Side-chain recognition between a minibinder and a bacterial isomerase

A protein surface that mixes hydrocarbon, charged groups and exposed backbone poses a problem of fit: a partner must cover the oily parts without leaving polar atoms cut off from water and unpaired. Here the surface belongs to 5-carboxymethyl-2-hydroxymuconate isomerase from Thalassospira, and the partner is an 86-residue minibinder. Every structure and binding outcome below is computed, and none is measured.

Target sequence: MPILTLTVSPALVEPLTLVADDVADHLLGIIREHLAPRAGTEQIMFVPALEVVRGCALLAKLEHRASESRSMEIRKACADAIAHFLAQKFATSVRVRLIALDPQNIGASDIGVEAGL

Starting binder: GLSAADVASETIRLKGEHGEIILAIRIDERGDLQLASAAVFPKPGATKAERAADWEEAMRRVRRKAPEYRERLLEILRELRRRARR

Predicted starting complex, target first:
């Protein structure tokens, strides 16, 4: 269930489109290394901001299920890896937040196009 | 260009093999470097992969000089704050 939303400064939207596949692949690798999710449950989305009024040019929010294997130390290491990679890729300020969610509070439904036929 | 209203901002022009990249950098409210703008001007016929390679090289150049950019921009901010105290 790890869901990464990368909110991108308008200034960086065009550069991001040039390297989007590489960025997505690298972020997926970081998620897999630190959070060990079930294969195929990861999601990564890039979202353009209208404007960055205050704060960093890149904001990564990674929502994931809480578990004993996802300690604060692991979450900090994951956040550091994401921040370091993005800061190197775009030479700009980065904010990263890992948000652990109680599995009992998550209602989920994943369906494909054919499921609604 | 830079103006008095664009305090602690600098324009960086980077020529790559397949075009030109023009960046504006500034110091944010936390004292960290931030890209305020990025414009990519590819040569005719440049592929997406070629433009991506130019971006990667541009970012390497910026990271290599980041301490120098930061120091210069912070000095500009300090000078402006000295003037503003009057």
């Amino acid at each position: 269930m790890p869901i990464l939303t990368l909110t991108v400064s308008p200034a960086l939207v065009e550069p991001l489109t040039l390297v989007a596949d590489d960025v997505a692949d690298h972020l997926l690798g970081i998620i897999r290394e630190h959070l060990a999710p079930r294969a195929g449950t990861e999601q990564i989305m890039f979202v353009p901001a209208l404007e960055v009024v205050r704060g960093c040019a890149l904001l990564a929010k990674l929502e994931h299920r809480a578990s004993e294997s996802r300690s604060m130390e692991i979450r900090k290491a994951c956040a550091d890896a994401i921040a370091h990679f993005l800061a190197q890729k775009f030479a700009t300020s980065v904010r990263v937040r890992l948000i652990a969610l109680d599995p009992q509070n998550i209602g989920a439904s994943d369906i494909g196009v054919e499921a609604g036929l | 260009g830079l103006s008095a209203a664009d305090v602690a901002s600098e324009t960086i022009r980077l020529k790559g093999e397949h075009g030109e990249i023009i960046l504006a950098i500034r110091i944010d409210e936390r004292g960290d470097l931030q890209l305020a703008s990025a414009a990519v001007f590819p040569k005719p016929g440049a592929t997406k992969a070629e433009r991506a390679a130019d971006w990667e090289e541009a970012m390497r150049r910026v990271r290599r000089k980041a301490p120098e950019y930061r120091e210069r921009l912070l000095e500009i901010l300090r000078e402006l704050r000295r003037r503003a105290r009057r």

Each step applies one or more swaps to the current lead, the best binder so far. The starting design has no reliably modelled position on the target, so its residues cannot be assigned contacts.

The first step, E29A+Q34S, removes a charge from a binder loop and shortens a polar side chain on the third strand. Predicted binding worsens, and the starting design remains the lead. The variant has no dependable placement either, so contacts cannot explain the loss.

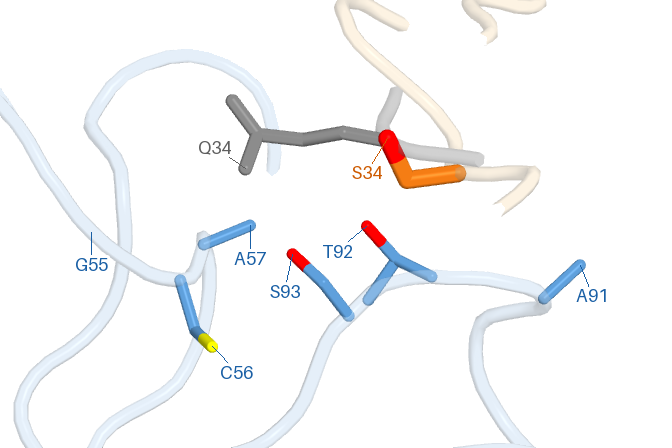
Q34S beside target G55, C56, A57 and A91 to S93, with the old side chain gray, the new one orange and target residues blue. Each close-up shows one of several predicted models, with close polar atoms joined by dashes; a bond that most other predictions lack is treated as absent in the text.

K48S+R51L replaces two positive residues on the binder's first helix with a small hydroxyl and a branched hydrocarbon. The variant's modelled grip is looser than before. Its position stays uncertain, and the effect of lost charge cannot be separated from that of altered shape.

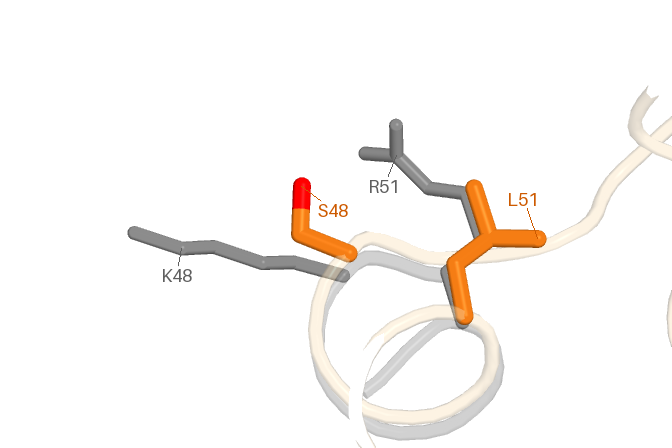
K48S+R51L, with the old binder laid onto the new pose.

A52Q extends a methyl group on the same helix into a long, neutral amide. Carrying it, the computed complex appears less stable than the current lead. Alanine suits helices particularly well, which may matter, though no trustworthy interface supports an explanation.

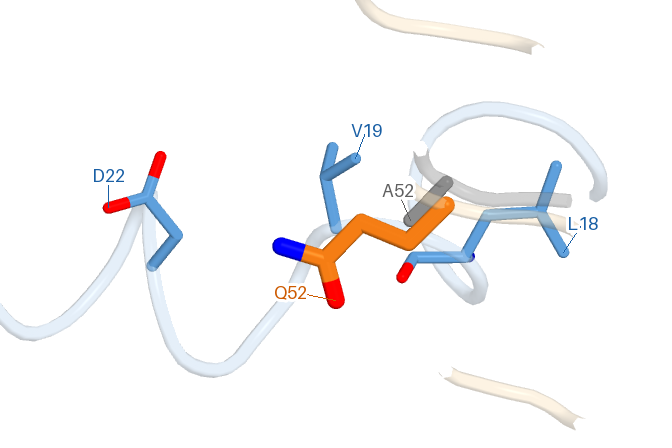
A52Q with target L18, V19 and D22.

K48P+R63I removes two positive charges from that helix, introducing proline and isoleucine. This binder is predicted to engage the target less tightly than the current lead does. Its placement is unresolved, but both newcomers restrict the backbone and could disturb the helix.

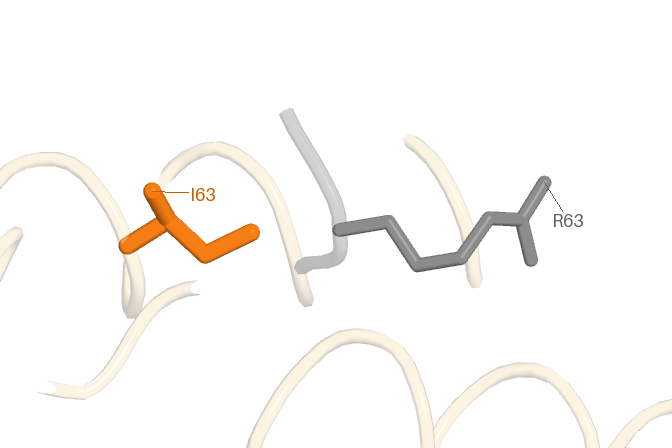
R63I, with the old binder superimposed on the new pose.

E29D+E56Q shortens the binder's loop acid and turns a helix acid into an amide. Binding worsens in the prediction. Both changes are chemically modest, and without a settled complex the cause remains open.

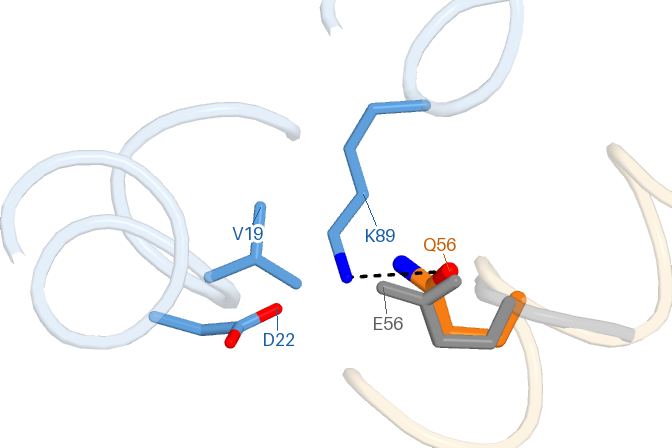
E56Q with target V19, D22 and K89.

Q34H puts an imidazole ring in place of the flexible amide on the third strand. The variant's expected grip is looser than before. The loss belongs to this one swap, though it cannot be traced to any contact.

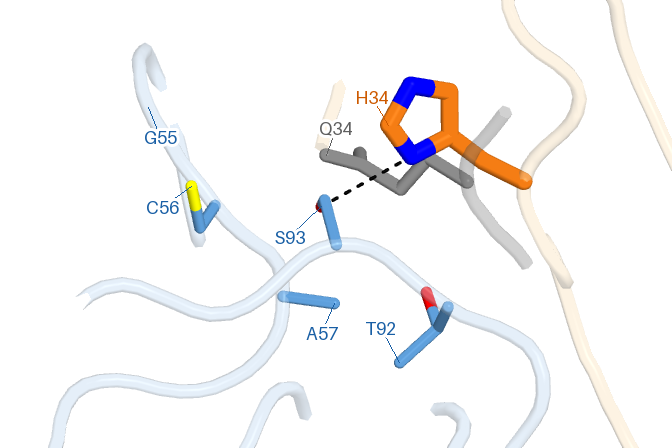
Q34H with target G55, C56, A57, T92 and S93.

D28V exchanges an acid on the binder's second strand for a nonpolar residue well suited to strands. The modelled complex appears about as stable as the current lead, and the swap is not kept. The binder still finds no definite position.

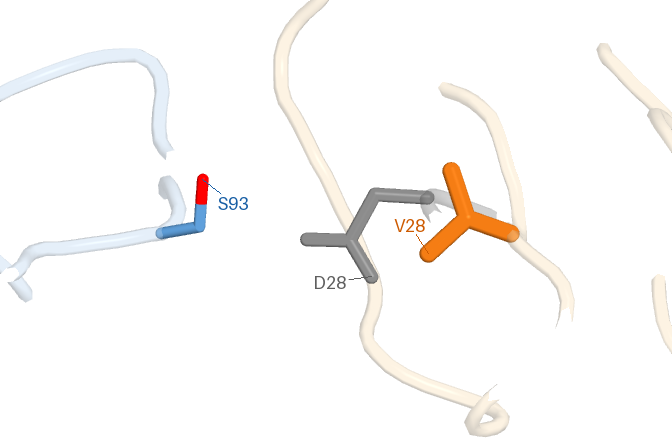
D28V with target S93.

L35E+R63L makes a nonpolar strand position acidic and a positive helix position nonpolar. The resulting binder is computed to engage less tightly than the current lead. Glutamate would be costly to bury, but the structure is too uncertain to show whether that happens.

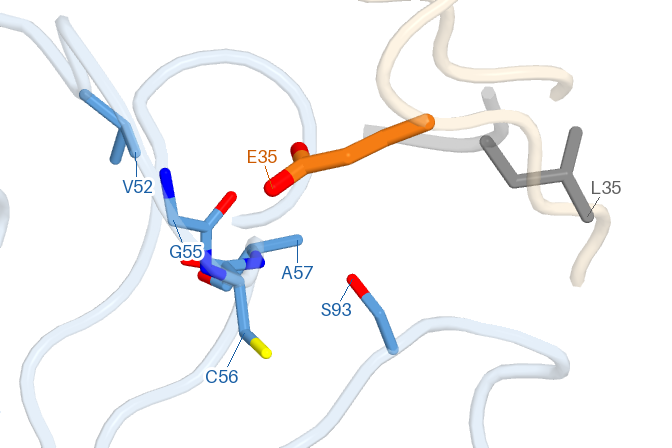
L35E with target V52, G55, C56, A57 and S93, the old binder laid onto the new pose.

A38F+M59E adds an aromatic ring to the third strand and replaces a helix methionine with an acid. Predicted binding weakens. Either crowding or the loss of nonpolar surface could be responsible, and no reliable contacts distinguish them.

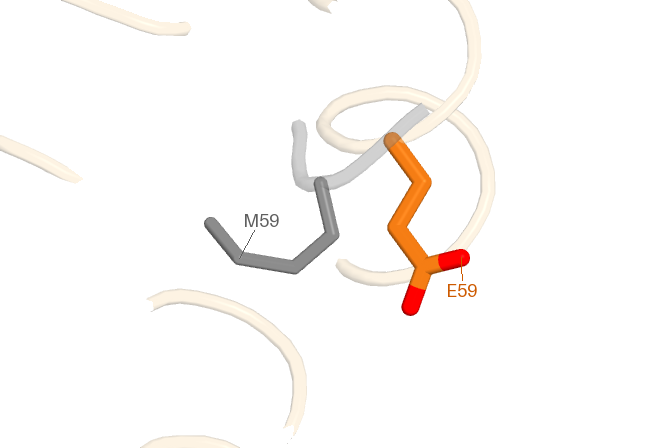
M59E, with the old binder overlaid on the new pose.

V62A trims a branched side chain on the binder's helix to a methyl group. The modelled grip is looser than before. The smaller residue offers less packing surface, although whether the fold or the interface suffers is unclear.

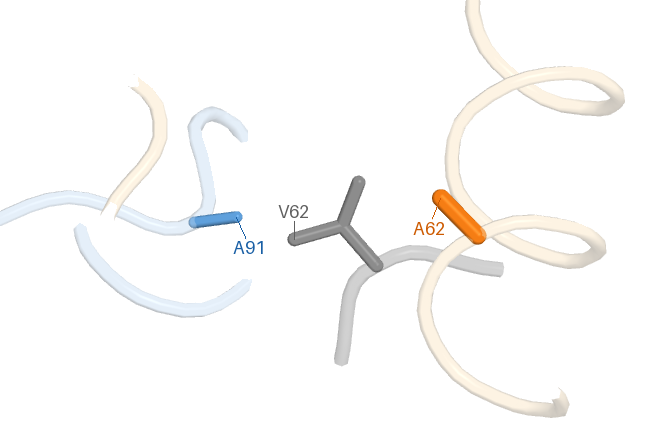
V62A with target A91.

E29Q+R51D neutralizes the loop acid and reverses a positive charge on the helix. With this pair, the predicted complex appears less stable than the current lead, still the starting design. Its geometry is too uncertain to supply a reason.

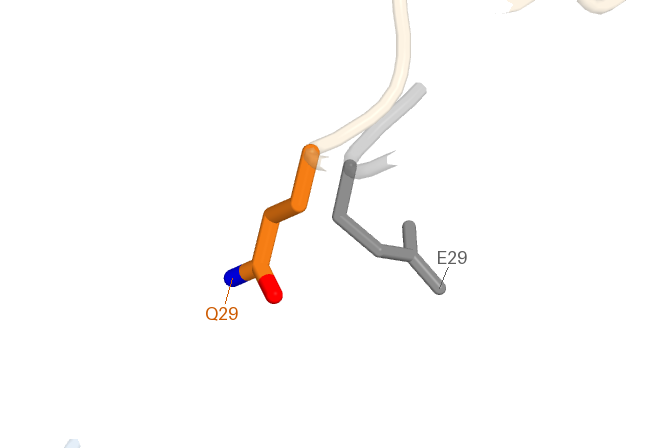
E29Q, with the old binder laid onto the new pose.

V40I lengthens a third-strand side chain by one carbon while keeping its branch next to the backbone. The binder bearing it is predicted to engage the target far more tightly, and becomes the current lead. A well-defined interface now emerges, with binder I40 resting against target E14 and P15. The extra carbon probably improves the fit against the proline ring and the glutamate's hydrocarbon stem, while the branch preserves a preference for strand geometry.

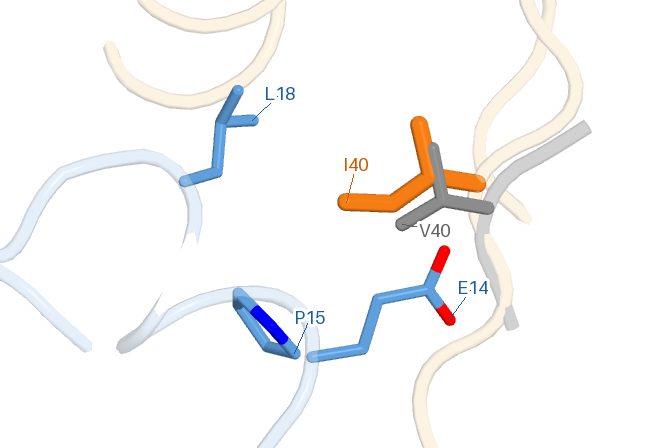
V40I with target E14, P15 and L18.

A39R+R63H alters both strand and helix. Binder A39 only grazes target E14, while binder R63 lies against target Q88 and A91 and hydrogen-bonds to the Q88 backbone. Predicted binding improves, and both swaps are carried forward.

Binder R39 forms a salt bridge with target E14, and binder H63 keeps its predecessor's contacts. Elsewhere, binder L35 gains packing and a backbone hydrogen bond with target A91, and binder Q34 settles against target S93. Binder E29 releases target R54 and G55, and binder L33 loses its backbone bond to target S93. The new charge pair and the shifted strand pairing are plausible contributors, but neither swap can be credited alone.

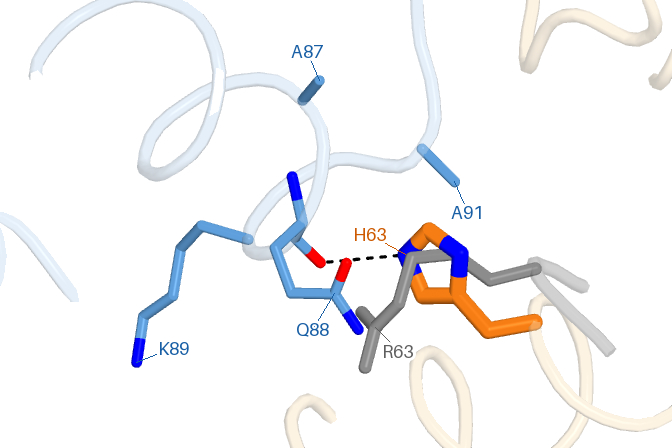
R63H with target A87, Q88, K89 and A91.

In I40M+A52G, the outgoing isoleucine contacts target E14 and P15 and bonds to E14 through its backbone, while the alanine just brushes target L18 and V19. The variant's computed grip is far looser, and the pair is dropped. Binder M40 still meets target E14 and P15 and also reaches L18, and binder M59 picks up target A91. However, binder A38 leaves target P15, and the salt bridge from binder R39 disappears. Flexible methionine may seat the strand poorly, or glycine may weaken the helix.

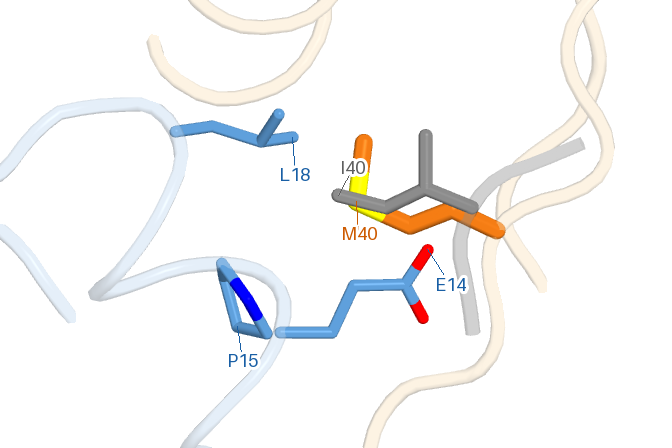
I40M with target E14, P15 and L18.

R39K+R51L replaces the arginine paired with target E14 and another lying against target L18. The modelled complex appears less stable than the current lead, so both arginines stay. Binder L51 still covers target L18, but binder K39 hardly reaches target E14. Binder L35 loses its packing and backbone bond with target A91, binder Q34 moves from target S93 to G55 and A57, and binder E29 regains target G55. Lysine apparently fails to reproduce arginine's longer reach and forked bonding group, though the second swap may share responsibility.

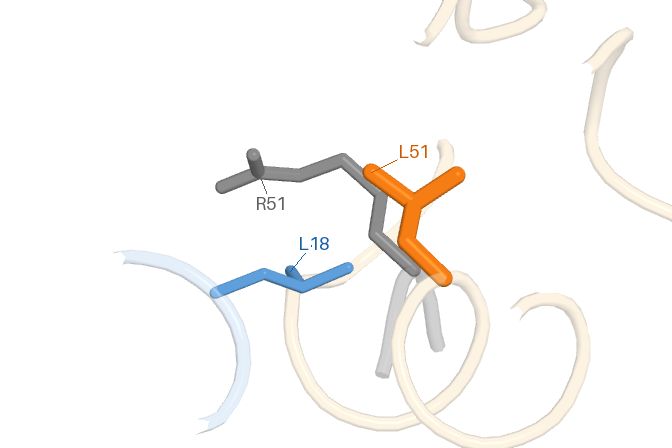
R51L with target L18.

I40K puts a flexible, charged chain where isoleucine meets target E14 and P15. This binder is predicted to engage far less tightly than the current lead, and is set aside. It no longer has a dependable position on the target. Despite the nearby acid, this spot seems to need branched hydrocarbon more than an opposite charge.

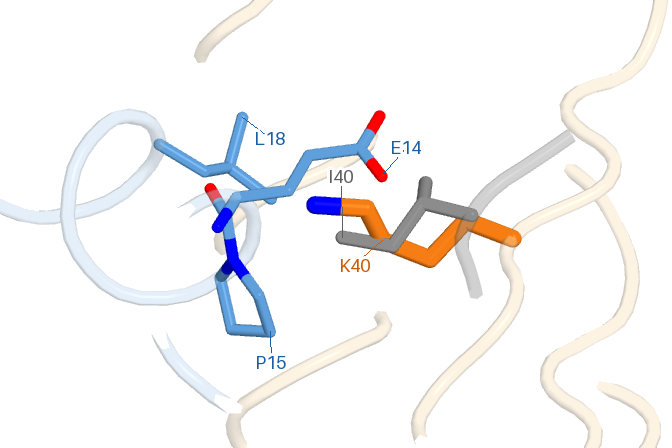
I40K with target E14, P15 and L18.

L35Y+M59F introduces two aromatic rings. Binder L35 touches target L12 and A91 and makes backbone hydrogen bonds to A91 and T92, while binder M59 rests on target K89 and F90. Predicted binding worsens sharply, and the lead is unchanged. The variant cannot be placed reliably. One or both rigid rings may be too bulky to let the two backbones approach.

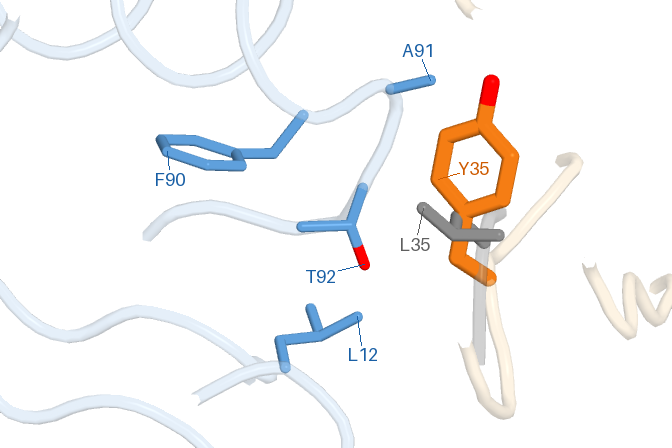
L35Y with target L12, F90, A91 and T92, the variant laid onto the earlier design's pose.

L35V+E56D shortens that same leucine, which touches target L12 and A91, and a glutamate that pairs with target K89 while lying near the like charge of target D22. The variant's expected grip is tighter than before, and it becomes the current lead.

Binder V35 gives up target L12 but retains the packing against A91 and the backbone bonds to A91 and T92. Binder D56 keeps both the salt bridge and the acidic neighbour, while binder M59 loses touch with target K89. These contacts do not explain the gain. Valine may steady the strand, or aspartate may hold its charge more favorably.

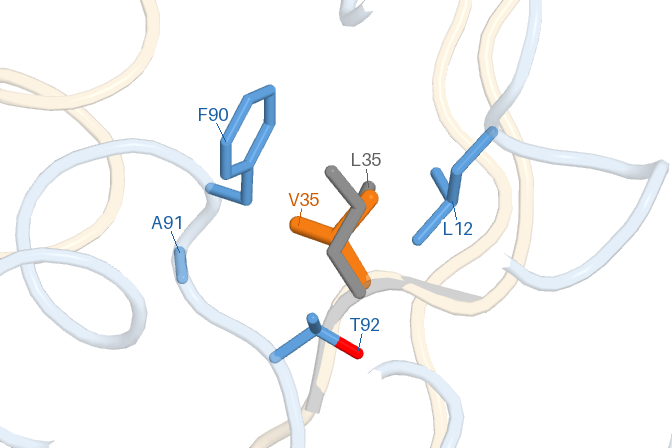
L35V with target L12, F90, A91 and T92.

Q34H+E75R changes a glutamine that touches and hydrogen-bonds to target S93, and reverses a helix charge with no persistent target contact. The computed complex appears about as stable as the current lead, and the pair is not adopted. Binder H34 leans on target T92 instead of bonding to S93, and binder R75 finds no steady partner. One contact may offset the other, although histidine alone lowered predicted binding in the starting design, so context or the second swap may matter.

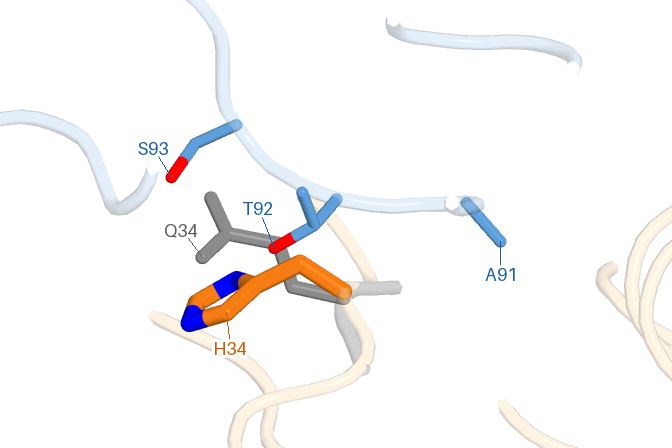
Q34H with target A91, T92 and S93.

The best design overall carries L35V+A39R+V40I+E56D+R63H. It is predicted to bind far better than the start, through a confidently modelled interface.

Final binder: GLSAADVASETIRLKGEHGEIILAIRIDERGDLQVASARIFPKPGATKAERAADWDEAMRRVHRKAPEYRERLLEILRELRRRARR

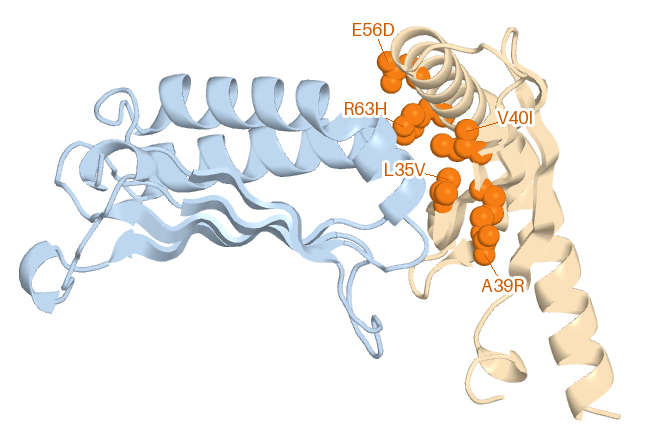
The whole final complex, with the target pale blue, the binder pale orange and side chains that differ from the start as orange spheres.

The predictions favor a binder that lays a strand along the target's exposed backbone. Binder V35 bonds to target A91 and T92, binder A38 to target A11, and binder I40 to target E14, all through the binder's main chain. Binder Q34 and S37 add contacts with target S93 and A11, respectively. The clearest side-chain preference is isoleucine at binder position 40, against target E14 and P15. Compact valine at 35 and arginine at 39 also belong to favored pairs of swaps, although the arginine's salt bridge is not among the final model's established contacts.

The binder's helix supplies the rest. Its aromatic W55 covers target P15, V19 and F90 and bonds to the K89 backbone, its nonpolar M59 and V62 meet target F90 and A91, and its long K48 and R51 lie against target L18. An acid at binder position 56 pairs with target K89, and histidine at 63 bonds to the backbone of target A87 and Q88.

The predictions disfavor lysine at binder position 40 and, on the evidence of paired swaps, methionine at 40 with glycine at 52, lysine at 39 with leucine at 51, and aromatic rings at 35 and 59 together. They favor closely fitting, branched side chains that leave the binder's strand within hydrogen-bonding reach of the target.